A minibinder against an archaeal AbiEii/AbiGii family nucleotidyl transferase

The surface covered by the binder ran across a helix near the target's N-terminus, neighbouring strands and loops, and a stretch toward the C-terminus, mixing nonpolar side chains with charged ones. It belonged to an archaeal nucleotidyl transferase of the AbiEii/AbiGii toxin family.

Target sequence: MTATVSHTGYLTARETEIIRILRVLSEATDGFVVIGGYAVNAHGQHRFSIDCDLATISNNIPVIDATVLGEGYALWKGRFRPPIGVTMREYRKSVAGLPVSVELFVNTVASRQTSGTWTYRFIRENSVEAIVVGATDSTPSRVAQRNLLVAMKLHSGRTQDIADSVILSERVDWKEVARCAACGSKEKLMEQVDSAIGEISSSKFVSNMKSLFAMRSDPTLLIKEAILGLESLRAHISEQKFRDSL

Starting 67-residue minibinder: MPLSAAEIARLKRLDKLQVHISLLKIQMNQLIEDKEKYPESSEKIYAETQVELEETQREYAEVAAQQ

The binder met this surface with two helices and the loop between them. Each round made one or two swaps in the template, meaning the best design up to that point. All structures and outcomes described here were predicted by computation, and none was checked by experiment.

In round 1, the p.Ser22Arg + p.Gln27Asn variant was predicted to bind less tightly than the template. On the binder's first helix, Ser22 had rested against target Ala214, while Gln27 had hydrogen-bonded to the backbone of target His7 and touched Tyr10 and Leu11. The variant could not be placed reliably, so crowding by arginine and the shorter reach of asparagine remained only possible explanations.

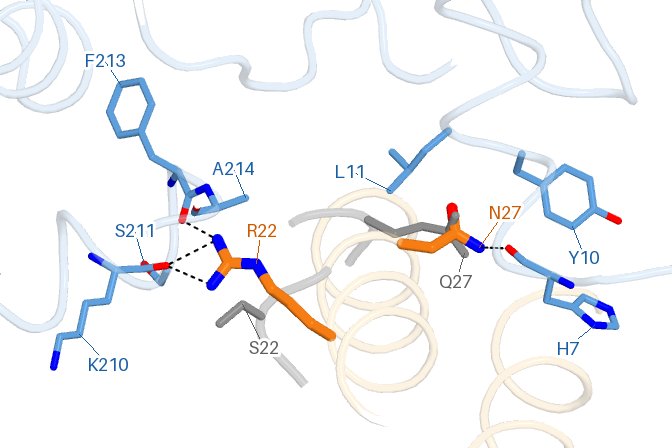
The p.Gln27Asn and p.Ser22Arg swaps, old side chains gray and new ones orange, with target His7, Tyr10, Leu11 and Ala214 in blue. Dashes in these pictures mark polar contacts in a single prediction; the text counts only contacts that most of the models share.

The p.Leu24Ala + p.Ile45Leu variant of round 2 was expected to bind less avidly than the template. Binder Leu24 had lain against target Thr8, and Ile45, on the binder's second helix, against target Tyr10 and Leu98. Either swap could have loosened the packing, but no dependable complex emerged to show it.

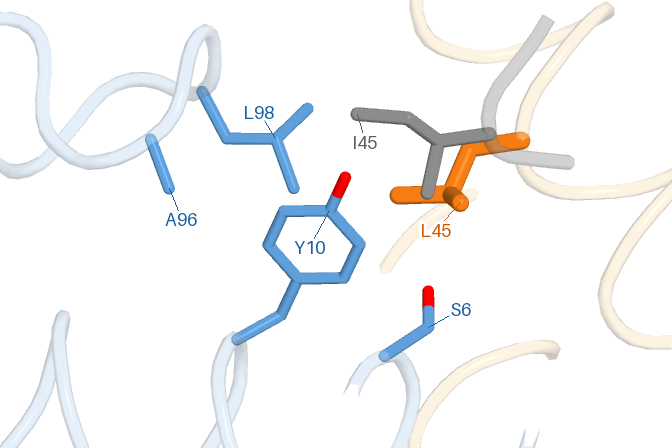
The p.Ile45Leu swap beside target Tyr10, Ala96 and Leu98.

In round 3, the predicted effect of p.Leu23Val was weaker binding. Binder Leu23 had nestled among target Thr8, Leu11 and Phe48. Valine is shorter and less suited to a helix, and may have underfilled this largely nonpolar site, although the variant's position on the target was uncertain.

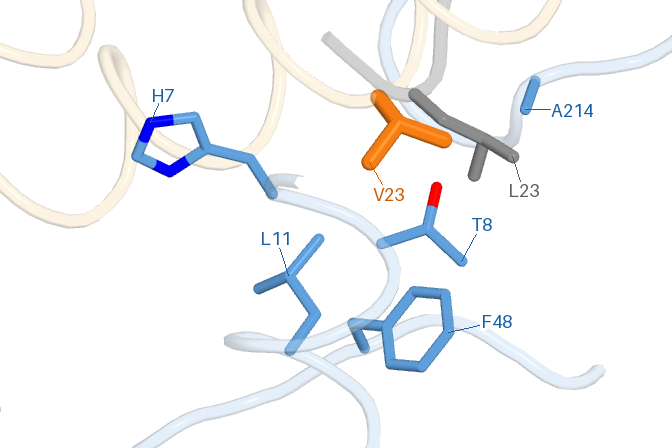
The p.Leu23Val swap among target Thr8, Leu11 and Phe48.

Round 4 evaluated p.Gln30Lys + p.Glu52Ala, and this binder was computed to bind more weakly than the template. Binder Gln30 had touched target Ile50, and binder Glu52 had hydrogen-bonded to target Ser6 and His7. An alanine side chain cannot make such bonds, but with paired swaps and no trustworthy structure, the loss could not be assigned.

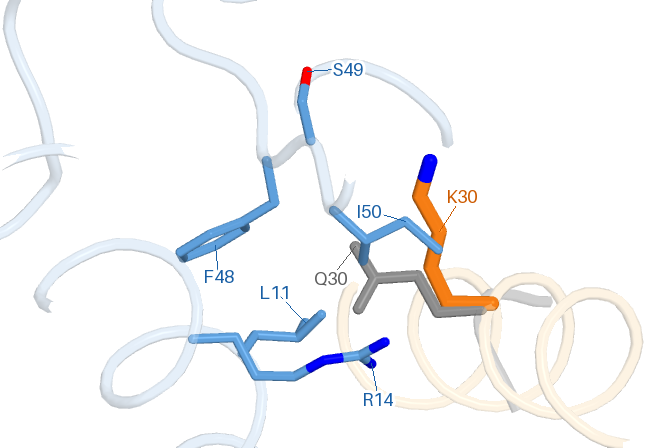
The p.Gln30Lys swap near target Arg14, Phe48 and Ile50.

In round 5, the p.Leu24Met variant showed reduced binding in the model. A longer, more flexible side chain replaced the leucine that had leaned on target Thr8. The variant's binding mode was unresolved, leaving no new contacts to explain the result, and the starting design remained the template.

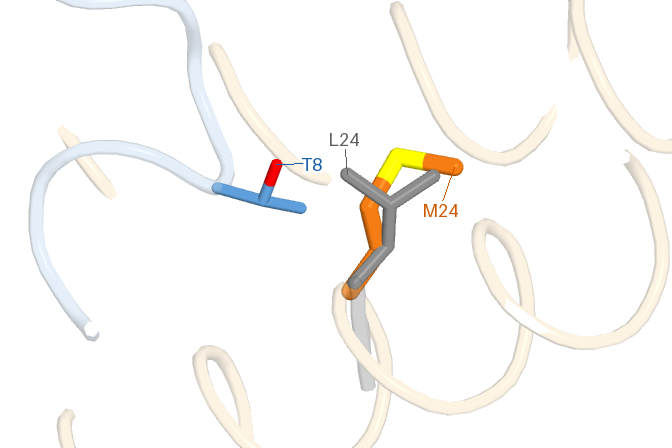
The p.Leu24Met swap beside target Thr8.

The p.Lys16Asp variant of round 6 was predicted to bind far more tightly than the template. Lys16, on the binder's first helix, had made no lasting contact, whereas aspartate formed a salt bridge with target Arg216, already the partner of binder Asp15. Turning a positive charge negative beside that arginine probably accounted for the gain. Contact with target Ser211 also passed from binder Ile26 to Ser22. This variant became the template.

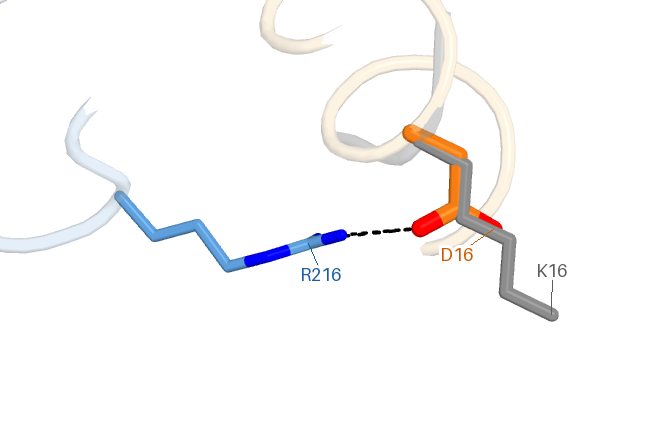
The p.Lys16Asp swap beside target Arg216.

In round 7, the p.Tyr38Phe variant was expected to bind about as well as the template. Tyr38, in the binder's loop, had lain on target Ser94 and Pro99. Phenylalanine kept both contacts and also reached target Gly97, suggesting that the hydroxyl contributed little. Tyrosine was retained.

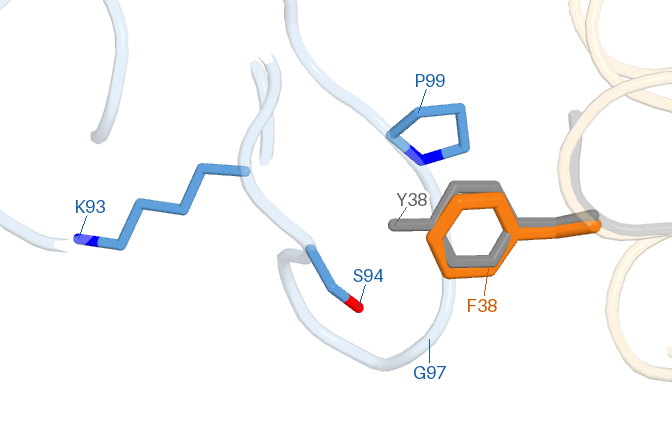
The p.Tyr38Phe swap with target Ser94, Gly97 and Pro99.

The computed effect of p.Asp15Arg + p.Asp34Leu, in round 8, was much weaker binding. These first-helix aspartates had formed salt bridges with target Arg216 and Arg14, respectively. Binder Arg15 still touched target Arg216, now like charge against like, and binder Leu34 kept the contact with target Pro99, but both bridges were gone. Their loss probably outweighed gains elsewhere, including a hydrogen bond from binder Gln30 to target Arg14, though each swap's share was unknown.

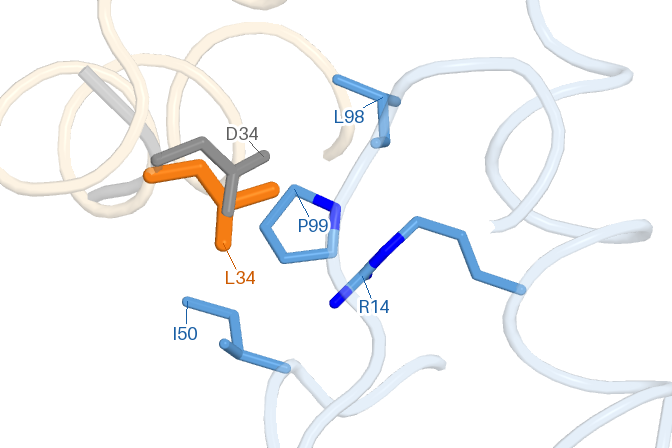
The p.Asp34Leu swap near target Arg14, Ile50 and Pro99.

Round 9 evaluated p.Ile45Leu alone, and the binder was modelled as binding more weakly than the template. Leucine met target Tyr10 and Leu98, as isoleucine had. Elsewhere, binder Ile26 and Thr49 gained contacts, but binder Gln27 lost its hydrogen bond to the backbone of target His7. The altered branching may have shifted how the helices sat.

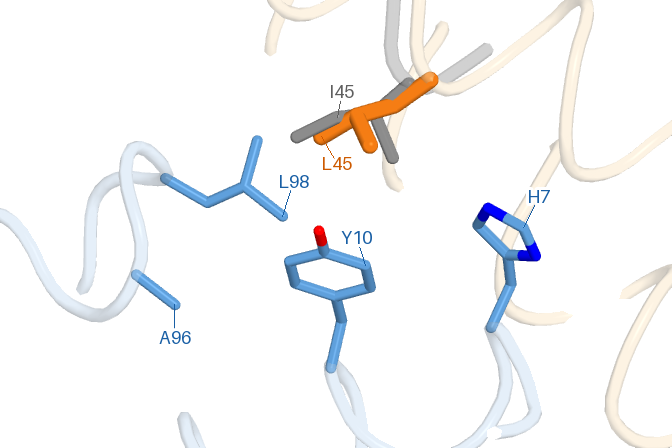
The p.Ile45Leu swap with target His7, Tyr10 and Leu98.

In round 10, the p.Ser42Ala + p.Glu62Arg variant showed improved predicted binding and became the template. Both positions lay on the binder's second helix. Residue 42 only grazed target Leu98 before and after, and residue 62 had no stable partner in either form, so the contacts did not explain the gain. Alanine's preference for helices or the change in overall charge might have contributed, but neither swap was tried alone.

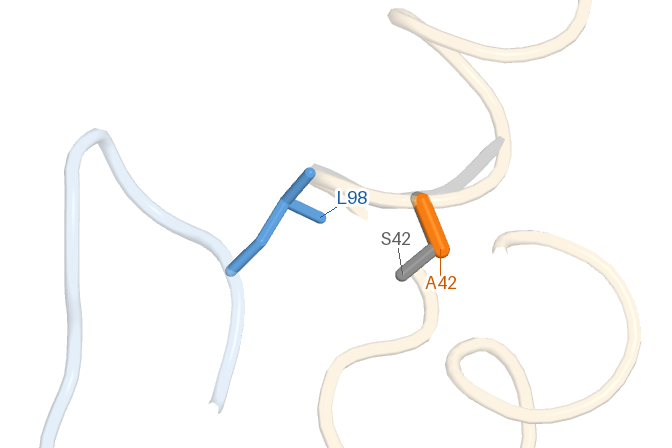
The p.Ser42Ala swap beside target Leu98.

The p.Leu24Arg + p.Ala42Leu variant of round 11 was predicted to bind far less tightly than the template. Binder Leu24 had contacted target Thr8, and binder Ala42 had brushed target Leu98. No reliable arrangement was found for the variant. A charge at the first site or extra bulk at the second could have disturbed the fit.

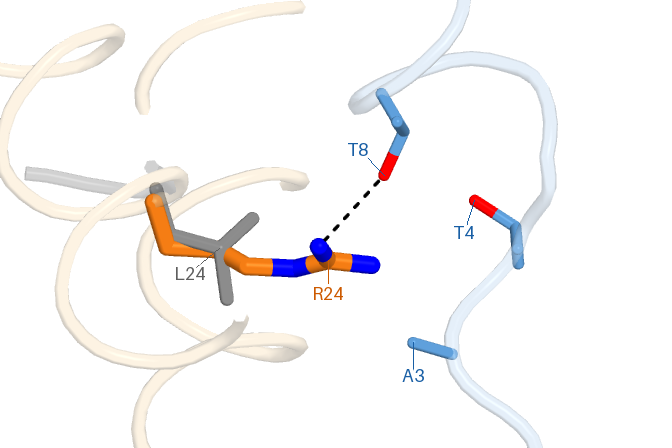
The p.Leu24Arg swap near target Ala3, Thr4 and Thr8.

In round 12, the p.Gln27Leu variant was expected to bind more avidly than the template. Leucine gave up glutamine's hydrogen bond to the backbone of target His7 and instead packed against that residue as well as target Tyr10 and Leu11. Binder Thr49 also came into contact with target His7. A nonpolar side chain apparently suited this patch of rings and hydrocarbon well enough to repay the lost bond, and the swap was carried forward.

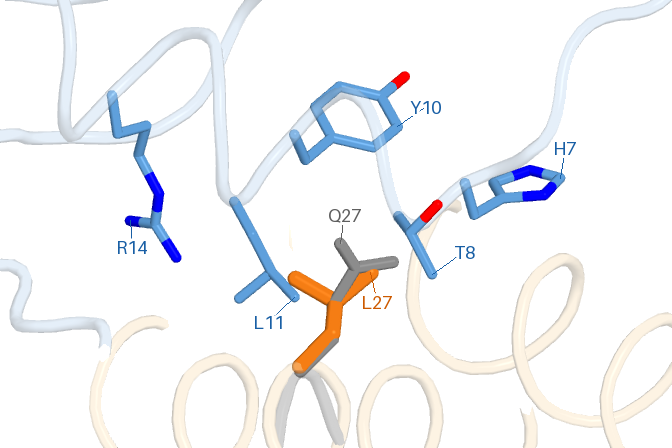
The p.Gln27Leu swap among target His7, Tyr10 and Leu11.

The predicted effect of p.Leu27Glu, in round 13, was much weaker binding. Glutamate still touched target Tyr10 and Leu11 but no longer His7. Binder Glu48 and Glu52 also lost hydrogen bonds to that histidine's side chain, and the packing of Glu52 moved from target Ser6 to His7. Burying a carboxylate in a nonpolar patch was probably costly, and seemed to unsettle the polar contacts nearby.

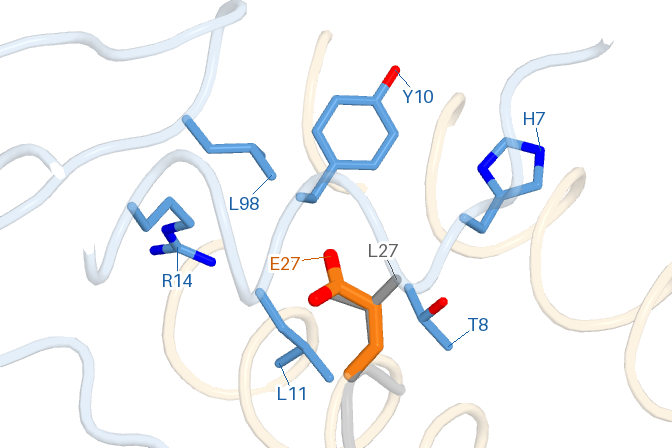
The p.Leu27Glu swap among target His7, Tyr10 and Leu11.

Round 14 evaluated p.Asp16Gln + p.Ile45Thr, which gave weaker computed binding than the template. Neutral Gln16 on the binder lost the salt bridge to target Arg216, while the smaller, more polar Thr45 kept target Tyr10 but lost Leu98. Either loss could have lowered the ranking, and their effects were not separated.

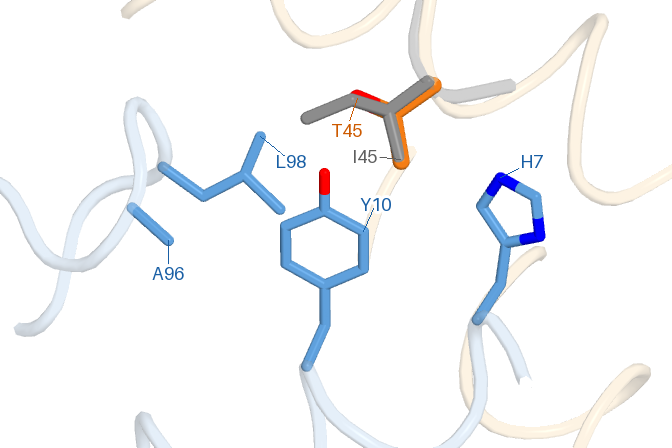
The p.Ile45Thr swap beside target Tyr10 and Leu98.

In round 15, the p.His20Gln variant showed essentially unchanged binding in the model. His20, on the binder's first helix, had only skimmed target Ser6 and Thr8. Glutamine made a hydrogen bond to that serine, while a salt bridge between binder Lys37 and target Asp51 disappeared. The changes may have cancelled or both been minor, and histidine stayed.

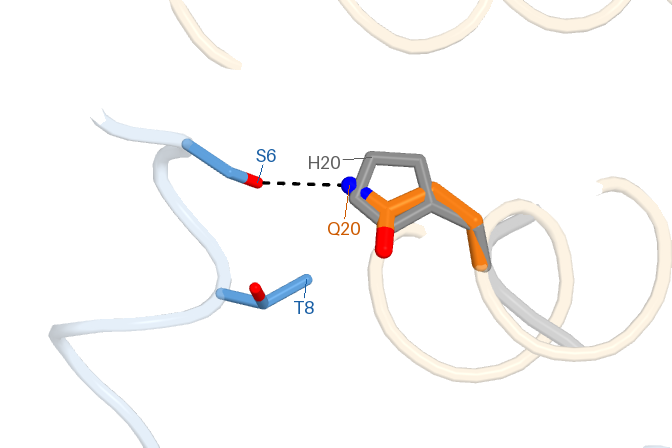
The p.His20Gln swap near target Ser6 and Thr8.

The p.Gln30Phe + p.Glu48Ala variant of round 16 was predicted to bind about as tightly as the template. Binder Gln30 had hydrogen-bonded to target Arg14 and touched Ile50. Phenylalanine dropped the bond but spread across target Leu11, Phe48, Ser49 and Ile50. On the binder's second helix, Ala48 still touched target His7 but lacked glutamate's hydrogen bond. Neither swap was kept.

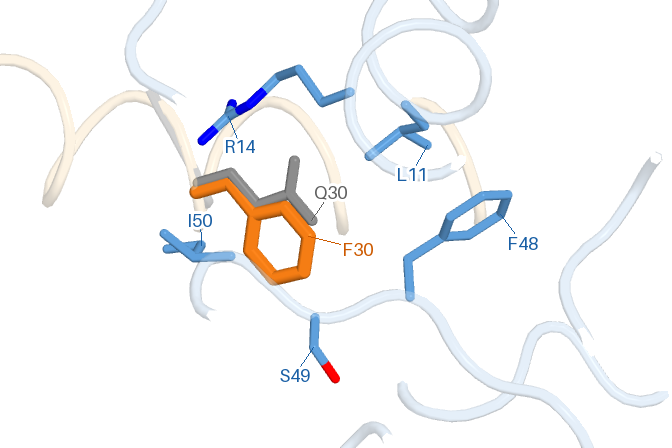
The p.Gln30Phe swap with target Leu11, Arg14, Phe48 and Ile50.

In round 17, the variant with p.Gln30Phe alone was expected to bind about as well as the template, which again stood. The ring made the same contacts, and binder Lys37 lost its salt bridge to target Asp51. Broader packing apparently did no more than offset the lost polar interactions. Comparison with round 16 suggested that binder Glu48 contributed little, at least alongside Phe30.

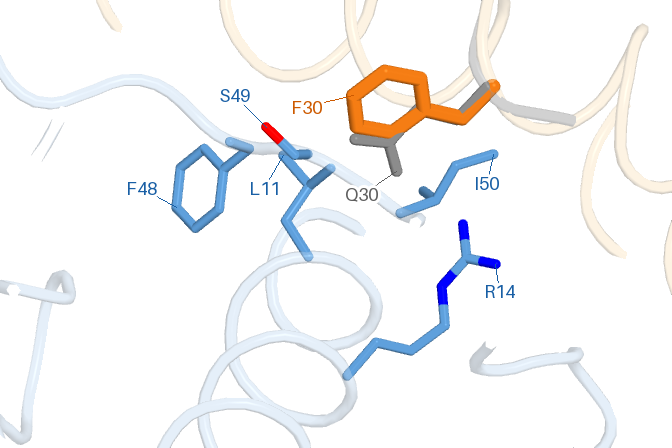
The p.Gln30Phe swap near target Arg14, Phe48, Ser49 and Ile50.

The modelled effect of p.Glu52Tyr, in round 18, was weaker binding. Binder Glu52 had hydrogen-bonded to target Ser6 and to both the side chain and backbone of His7. Tyrosine merely lay against the histidine, which also lost its bond to binder Glu48. The ring seemed a poor substitute for a carboxylate able to accept several hydrogen bonds.

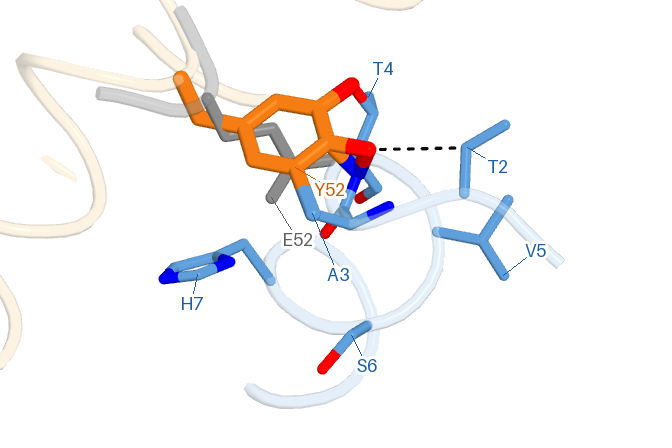
The p.Glu52Tyr swap beside target Val5, Ser6 and His7.

The best design overall was the template established in round 12, carrying p.Lys16Asp + p.Gln27Leu + p.Ser42Ala + p.Glu62Arg. Its interface was modelled with confidence, and it was predicted to bind far better than the starting design.

Final sequence: MPLSAAEIARLKRLDDLQVHISLLKILMNQLIEDKEKYPESAEKIYAETQVELEETQREYARVAAQQ

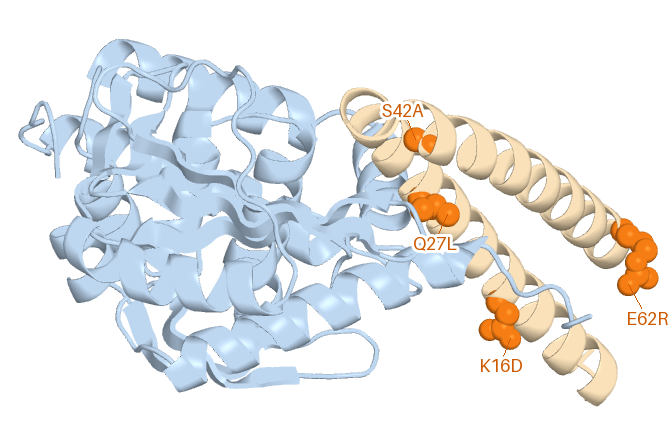
The whole final complex, with the target pale blue, the binder pale orange and the side chains that differ from the start as orange spheres.

Taken together, the predictions favored a nonpolar centre flanked by acidic side chains. In the centre, binder Leu23, Leu24 and Leu27 covered the target helix bearing His7, Thr8, Tyr10 and Leu11, and binder Ile45 spanned target Tyr10 and Leu98. At binder position 27, leucine outranked glutamine, and glutamate fell far below leucine. Shape appeared to matter too, since even valine at 23, methionine at 24 and leucine at 45 lowered predicted binding.

Around that centre, the favored design placed Asp15 and Asp16 against target Arg216, Asp34 against target Arg14, and Glu52 against target Ser6 and His7. Binder positions 16 and 52 were supported by single swaps, and 15 and 34 only as a pair. Binder Ala42 and Arg62 were favored together for unclear reasons, while Gln20, Phe30 and Phe38 were tolerated without benefit. The predictions argued against positive charge facing target Arg216, against charged or smaller side chains in the nonpolar centre, and against giving up the carboxylates that met the target's Arg14, Arg216 and Ser6.